Nanobody substitutions against a polyhydroxyalkanoic acid system protein

The binder covers a stretch of beta sheet on the target, a polyhydroxyalkanoic acid system protein from Planctomycetia. This surface has a hydrophobic middle, with charged residues around it and a helix to one side. All structures and effects on binding described here come from computation, and none has been tested experimentally.

Target sequence: MPGFLTAVDHSLGQAEAQARVSTFLDQVQKQYQDMVSSWSGEWEENELNFELIAMNMKVTGVLEVTEDAVLVGGKIPFAMMMFKGRMENTMREELRKLLA

Starting nanobody: EVQLQASGGGLVQAGGSLRLSCAASGSFVSIAAGAWYRQSPGKERELVAKSYGESAKYADSVKGRFTISNDAAKNTVDLQMNSLKPEDTAVYYCNAAVFFERNGRIYAPYVWGQGTQVTVSS

Numbering is sequential along each chain and follows no antibody scheme. Substitutions are always in the binder. Each mutant is compared with the baseline, the best design so far, which changes only where stated.

Problem 1. Ala33 in CDR1 grazes target Leu71, and Ser55 in CDR2 grazes target Asp9. What happens with A33M and S55H together?

Solution. Predicted affinity is much lower, and the mutant cannot be placed reliably on the target. Both new side chains are larger, so crowding is plausible, but either could be responsible.

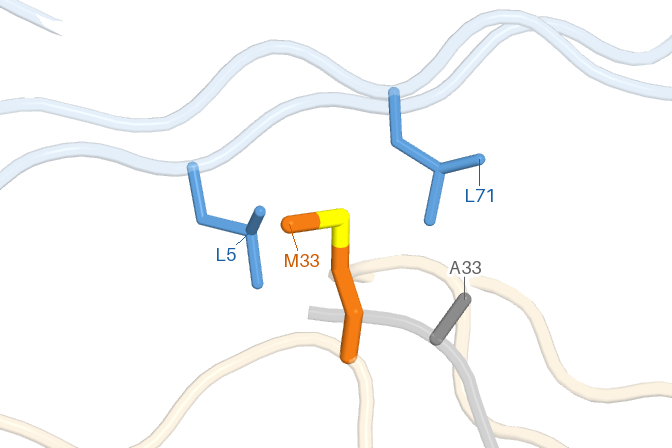
A33M near target Leu5 and Leu71, with the old side chain in gray, the new one in orange and target residues in blue. The close-ups each come from a single predicted structure, whose polar contacts are dashed; the discussion ignores those that don't recur across predictions.

Problem 2. Arg105 in CDR3 forms a salt bridge with target Glu44. What does R105S do?

Solution. The mutant is a far poorer predicted binder, with no dependable bound structure. Serine has neither the reach nor the charge to replace the bridge, which may help position the loop in this baseline.

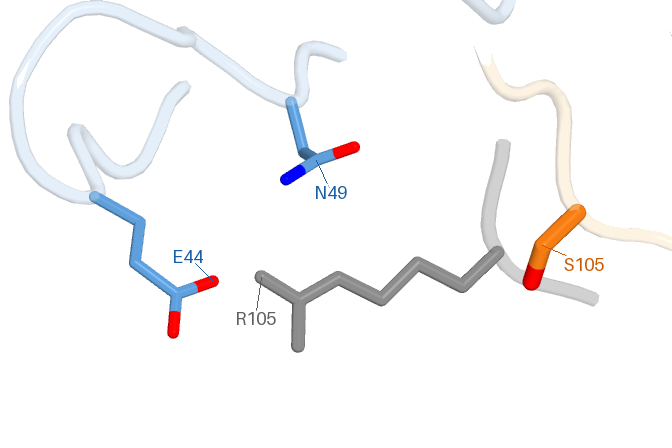
R105S with target Glu44 and Asn49.

Problem 3. Ala108 in CDR3 makes only slight contact with target Val62 and Glu64. How does A108L fare?

Solution. Predicted affinity increases, and A108L enters the baseline. Leucine rests against target Val62 and Leu71, probably covering hydrophobic surface that alanine is too short to reach. Binder Ser30 and Phe99 also gain contact with target Pro2.

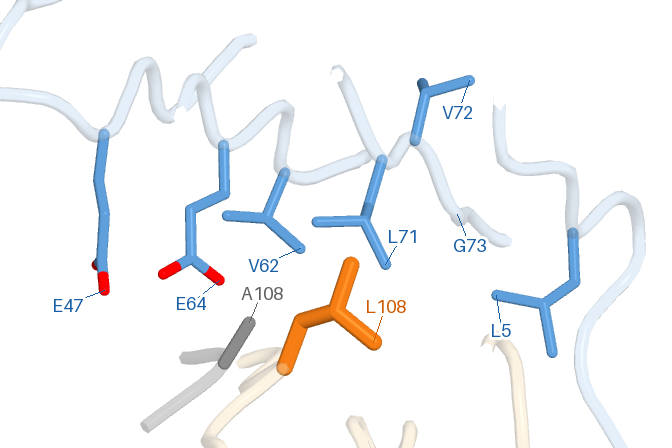
A108L among target Val62, Glu64 and Leu71.

Problem 4. Ser30 in CDR1 lies against target Pro2, and Leu108 against target Val62 and Leu71. What follows from S30E with L108Q?

Solution. The modelled interaction gets weaker. Glu30 only skims the target. Gln108 keeps the Leu71 contact and hydrogen-bonds to target Glu64, but gives up Val62, while binder Tyr52, Phe99 and Tyr110 each lose some packing. New hydrogen bonds, including one from Tyr110 to Glu64, apparently fail to repay the lost nonpolar contact, though the substitutions cannot be judged separately.

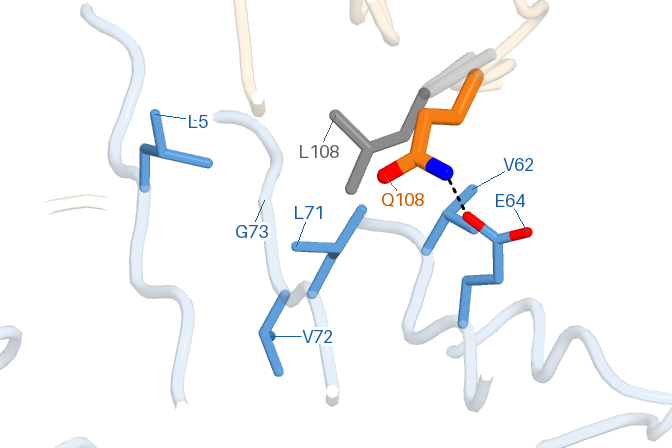
L108Q with target Val62, Glu64 and Leu71.

Problem 5. Ala32 in CDR1 contacts target Leu5. Tyr52 in CDR2 lies against target Asp9, Asp68 and Ala69 and hydrogen-bonds to Asp68. What is the effect of A32F plus Y52K?

Solution. The pair is predicted to impair binding severely. Phe32 spreads across target Leu5, Thr6, Ala7 and Leu71. Lys52 stays beside both aspartates but forms no salt bridge, and it loses the hydrogen bond and the Ala69 contact. Binder Ser30 and Glu54 lose packing too. The missing tyrosine, the added bulk at 32, or both may be to blame.

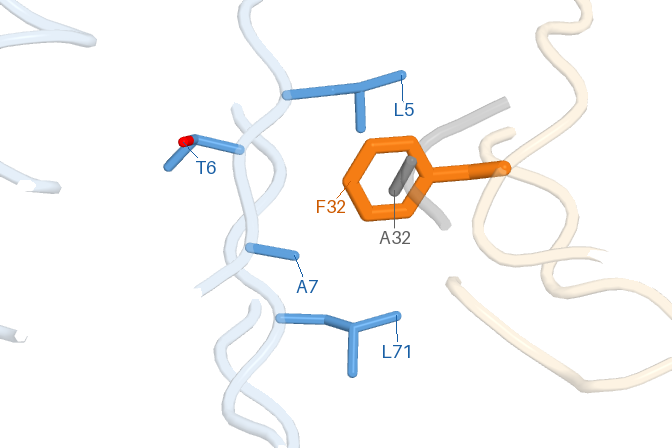
A32F beside target Leu5, Thr6, Ala7 and Leu71.

Problem 6. Ile31 in CDR1 just brushes target Leu5. How does I31T compare?

Solution. Predicted affinity is lower. Threonine brushes Leu5 in the same way, so the contacts offer no explanation. Isoleucine may help support the loop's shape.

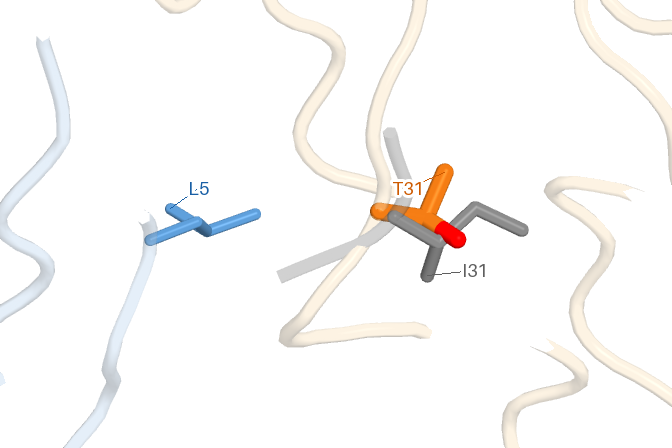
I31T near target Leu5.

Problem 7. Lys50 in CDR2 makes a salt bridge with target Asp68. What happens with K50R?

Solution. This is a poorer predicted binder, although arginine makes the same bridge. The contacts leave the cause open; perhaps the broad guanidinium group fits less comfortably than lysine's compact amine.

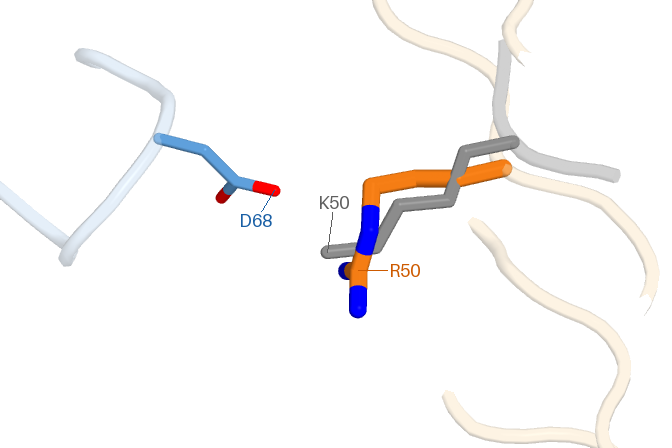
K50R with target Asp68.

Problem 8. Tyr110 in CDR3 rests on target Thr66 and Leu71. What does Y110R do?

Solution. Predicted affinity decreases. Arginine trades that packing for a salt bridge with target Glu64. Binder Ala33 gains contact with target Leu71, but Arg105 loses its bridge to target Glu44 and Glu54 its packing against target Arg92. The new charge pair may not offset these wider shifts.

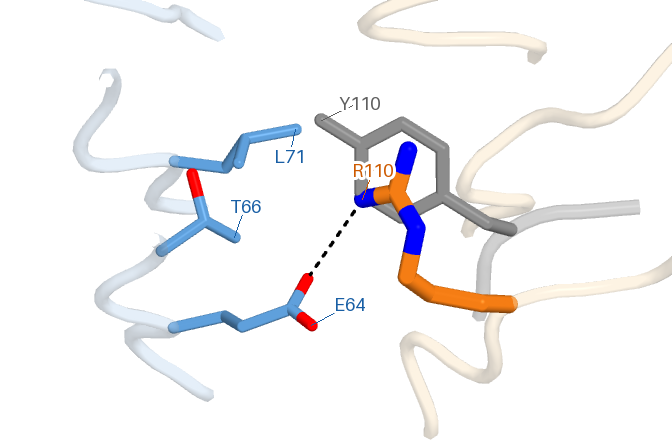
Y110R with target Glu64, Thr66 and Leu71.

Problem 9. Phe99 in CDR3 covers target Pro2, Leu5, Gly73 and Gly74, while Tyr110 contacts target Thr66 and Leu71. What comes of F99M with Y110T?

Solution. Predicted affinity is essentially unchanged, and the baseline stays. Met99 retains Leu5 and Gly73, Thr110 has no lasting contact, and binder Ser30 leaves target Pro2. Methionine may preserve the hydrophobic packing that matters most, and neither ring seems indispensable here.

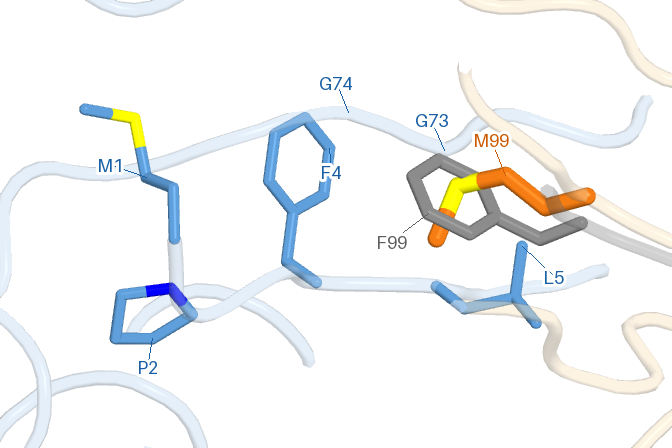
F99M with target Pro2, Leu5, Gly73 and Gly74.

Problem 10. Phe28 in CDR1 now only grazes target Met1. Ile106 in CDR3 lies on target Thr60, Val62, Gly74 and Lys75. How do F28M and I106R fare together?

Solution. The modelled interaction is about as strong as before, so neither is kept. Met28 makes no persistent contact. Arg106 runs along target Thr60, Gly61 and Val62, hydrogen-bonding to Asn49 and the Gly61 backbone. Elsewhere, binder Ser55 loses its hydrogen bond to target Asp9 and Glu101 its packing against target Lys75, while Phe99 and Arg105 gain packing. Gains and losses may cancel.

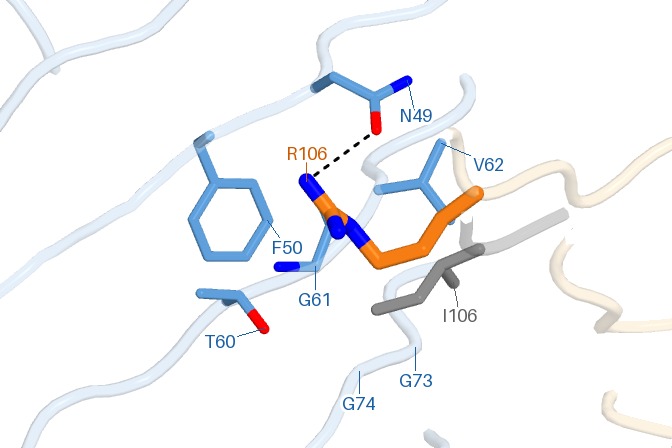
I106R with target Asn49, Thr60, Gly61 and Val62.

Problem 11. Leu108 sits against target Val62 and Leu71. What is the effect of L108Y?

Solution. Predicted affinity decreases sharply, and modelling finds no convincing complex. A site that suits leucine better than alanine may still be too tight for a rigid aromatic ring with a polar tip.

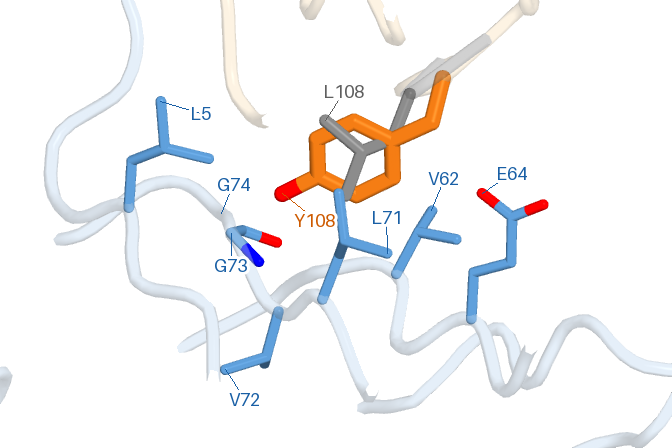
L108Y near target Val62, Glu64 and Leu71.

Problem 12. Val29 in CDR1 has no regular contact with the target, and Tyr110 lies on target Thr66 and Leu71. What follows from V29A with Y110H?

Solution. The mutant is a better predicted binder, and both substitutions join the baseline. Ala29 also stays clear of the target, while His110 leans against target Glu64 and hydrogen-bonds to it. A compact polar ring may suit this acidic edge better than arginine's long chain, but an indirect contribution from V29A cannot be excluded.

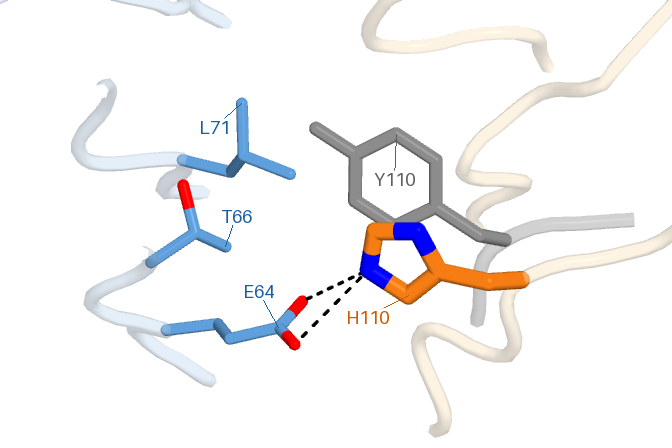
Y110H with target Glu64, Thr66 and Leu71.

Problem 13. In CDR2, Ser55 hydrogen-bonds to target Asp9, and Lys57 lightly touches target Asp68. What do S55F and K57R do?

Solution. The modelled interaction weakens. Phe55 lies against Asp9 without a hydrogen bond, and Arg57 forms a salt bridge with Asp68. Binder Ser30 and Phe99 lose target Pro2, and the Arg105 bridge breaks. A nonpolar ring is probably a poor partner for aspartate, although neither substitution is tested alone.

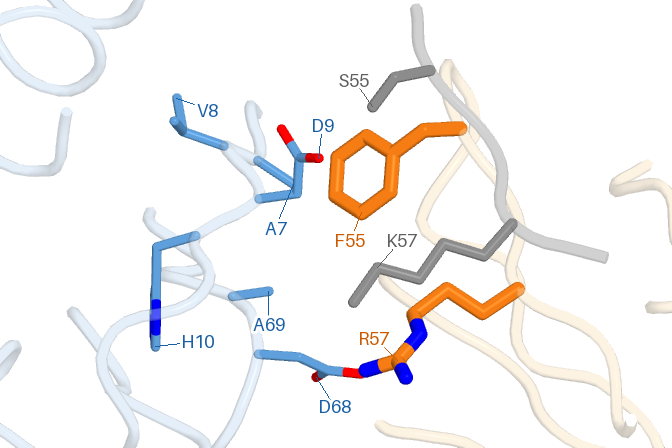
S55F and K57R with target Asp9, His10 and Asp68.

Problem 14. Phe28 has only a glancing contact with target Met1. How does F28L compare?

Solution. Predicted affinity is about the same, and the baseline keeps phenylalanine. Leucine touches Met1 just as lightly. Together with the earlier methionine mutant, this suggests that position 28 contributes little.

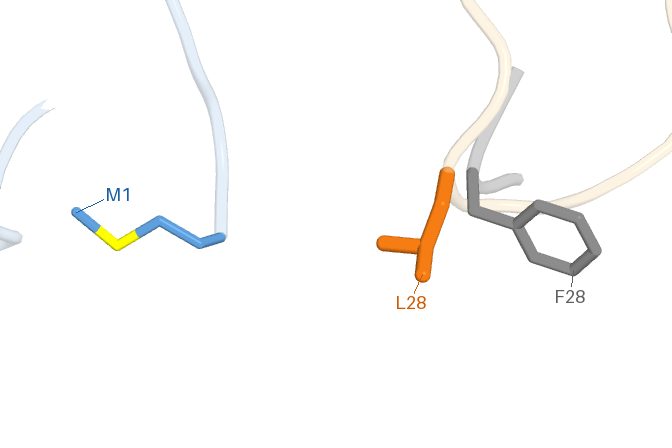
F28L near target Met1.

Problem 15. Ala32 contacts target Leu5, and His110 touches and hydrogen-bonds to target Glu64. What happens with A32F and H110G?

Solution. Predicted affinity is far lower, and no trustworthy binding arrangement emerges. Glycine removes the side chain that meets Glu64 and may loosen CDR3. Both mutants containing A32F fare very badly, which hints at crowding, but each carries another substitution.

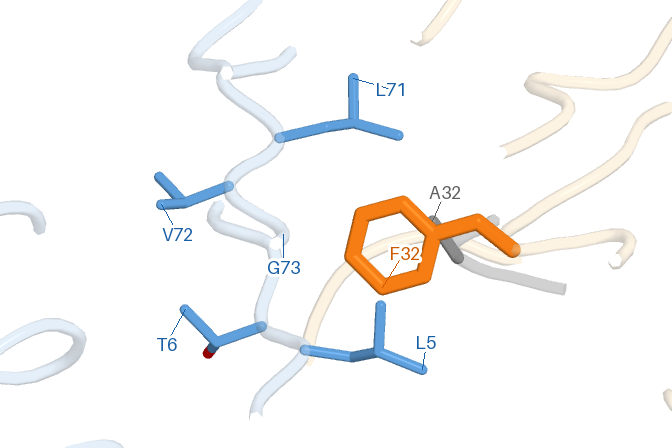
A32F near target Leu5, Thr6 and Leu71.

Problem 16. Ser30 touches target Pro2, and Ile106 lies over target Gly61, Val62, Gly74 and Lys75. What comes of S30F with I106V?

Solution. The pair is predicted to improve binding and is carried forward. Phe30 covers target Met1 as well as Pro2, while Val106 keeps all of isoleucine's partners except Gly74. Binder Tyr52 gains target Ala7. The Arg105 bridge disappears, so it is not essential in this setting. A ring against the nonpolar N-terminus is a plausible source of the gain, though valine may share the credit.

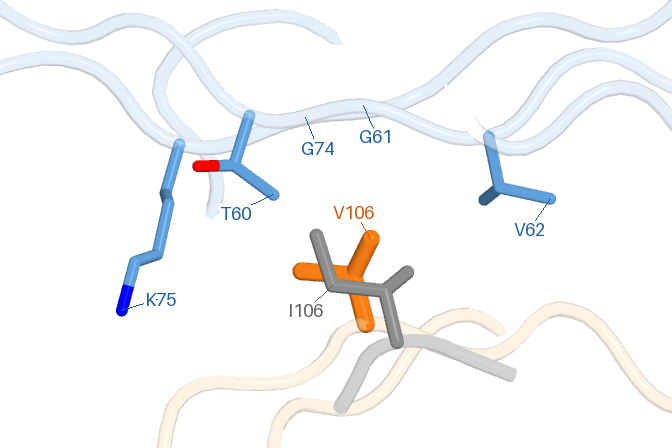
I106V with target Gly61, Val62, Gly74 and Lys75.

Problem 17. Phe30 rests on target Met1 and Pro2, and Gly53 in CDR2 grazes target Ala7. How do F30L and G53L fare?

Solution. Predicted affinity decreases. Leu30 leaves Met1 and Pro2 and merely skims target Phe4 and Leu5. Leu53 contacts target Leu5, Thr6 and Ala7, but binder Tyr52 loses Ala7 and Phe99 loses Pro2. Losing cover over the N-terminus, displacing the tyrosine, or both could outweigh the added packing.

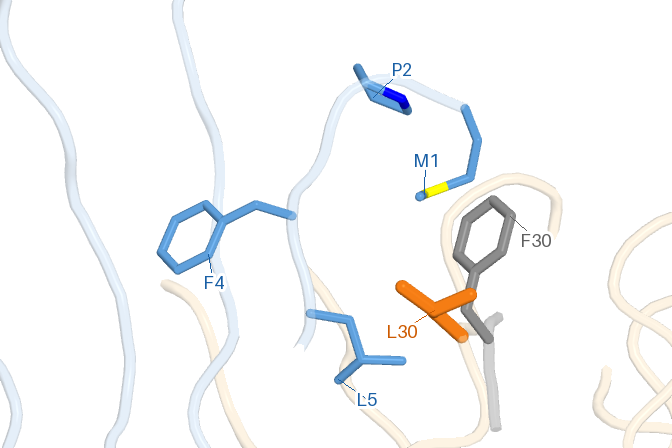
F30L with target Met1, Pro2, Phe4 and Leu5.

Problem 18. Leu108 still contacts target Val62 and Leu71. What does L108I do?

Solution. It is predicted to impair binding. Isoleucine keeps both partners and adds target Val72, while binder Tyr52 loses target Ala7. These contacts do not clearly explain the decline; branching nearer the backbone may shift how the binder sits.

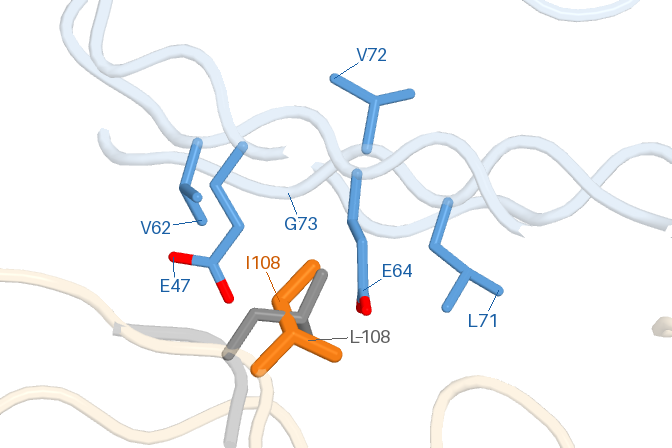
L108I among target Val62, Leu71 and Val72.

The best design overall is the mutant from Problem 16, carrying V29A, S30F, I106V, A108L and Y110H. It is a far better predicted binder than the starting nanobody, and its interface is modelled with confidence.

Final sequence: EVQLQASGGGLVQAGGSLRLSCAASGSFAFIAAGAWYRQSPGKERELVAKSYGESAKYADSVKGRFTISNDAAKNTVDLQMNSLKPEDTAVYYCNAAVFFERNGRVYLPHVWGQGTQVTVSS

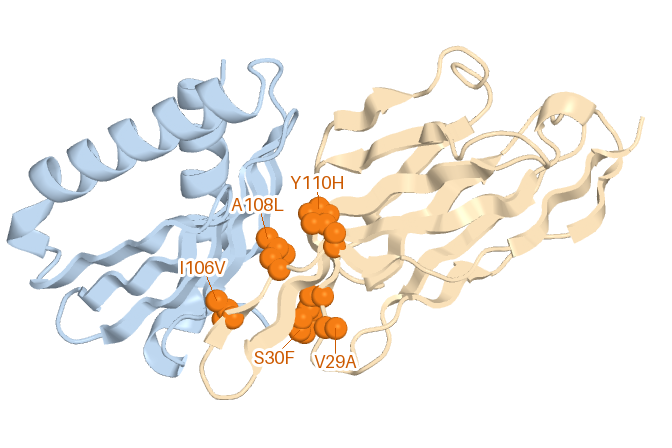
The final complex, with the target in pale blue, the binder in pale orange and side chains that differ from the start as orange spheres.

The predictions favor well-fitted nonpolar side chains over the middle of this surface. The clearest case is binder position 108, where leucine against target Val62 and Leu71 does better than alanine, isoleucine or tyrosine. Phe99 and Val106 cover the neighboring strands, and Phe30 covers target Met1 and Pro2, although none of these three is assessed alone. Position 28 is tolerant, whereas position 31 prefers isoleucine to threonine.

Around the rim, the predictions favor specific polar partners: binder Lys50 and Tyr52 for target Asp68, Ser55 for target Asp9, and His110 for target Glu64. The final model also pairs binder Lys57 with target Asp68, Glu54 with target Arg96, and Glu101 with target Lys75. Arg105 is best retained, since serine there is very costly in the starting design.

On the same computed evidence, avoid arginine at 50 or 110, and be wary of bulky side chains at 32, 33, 53 and 55 or glutamine at 108, all of which appear only in poorer double mutants. An extra salt bridge or contact does not by itself raise predicted affinity, particularly when it disturbs packing elsewhere.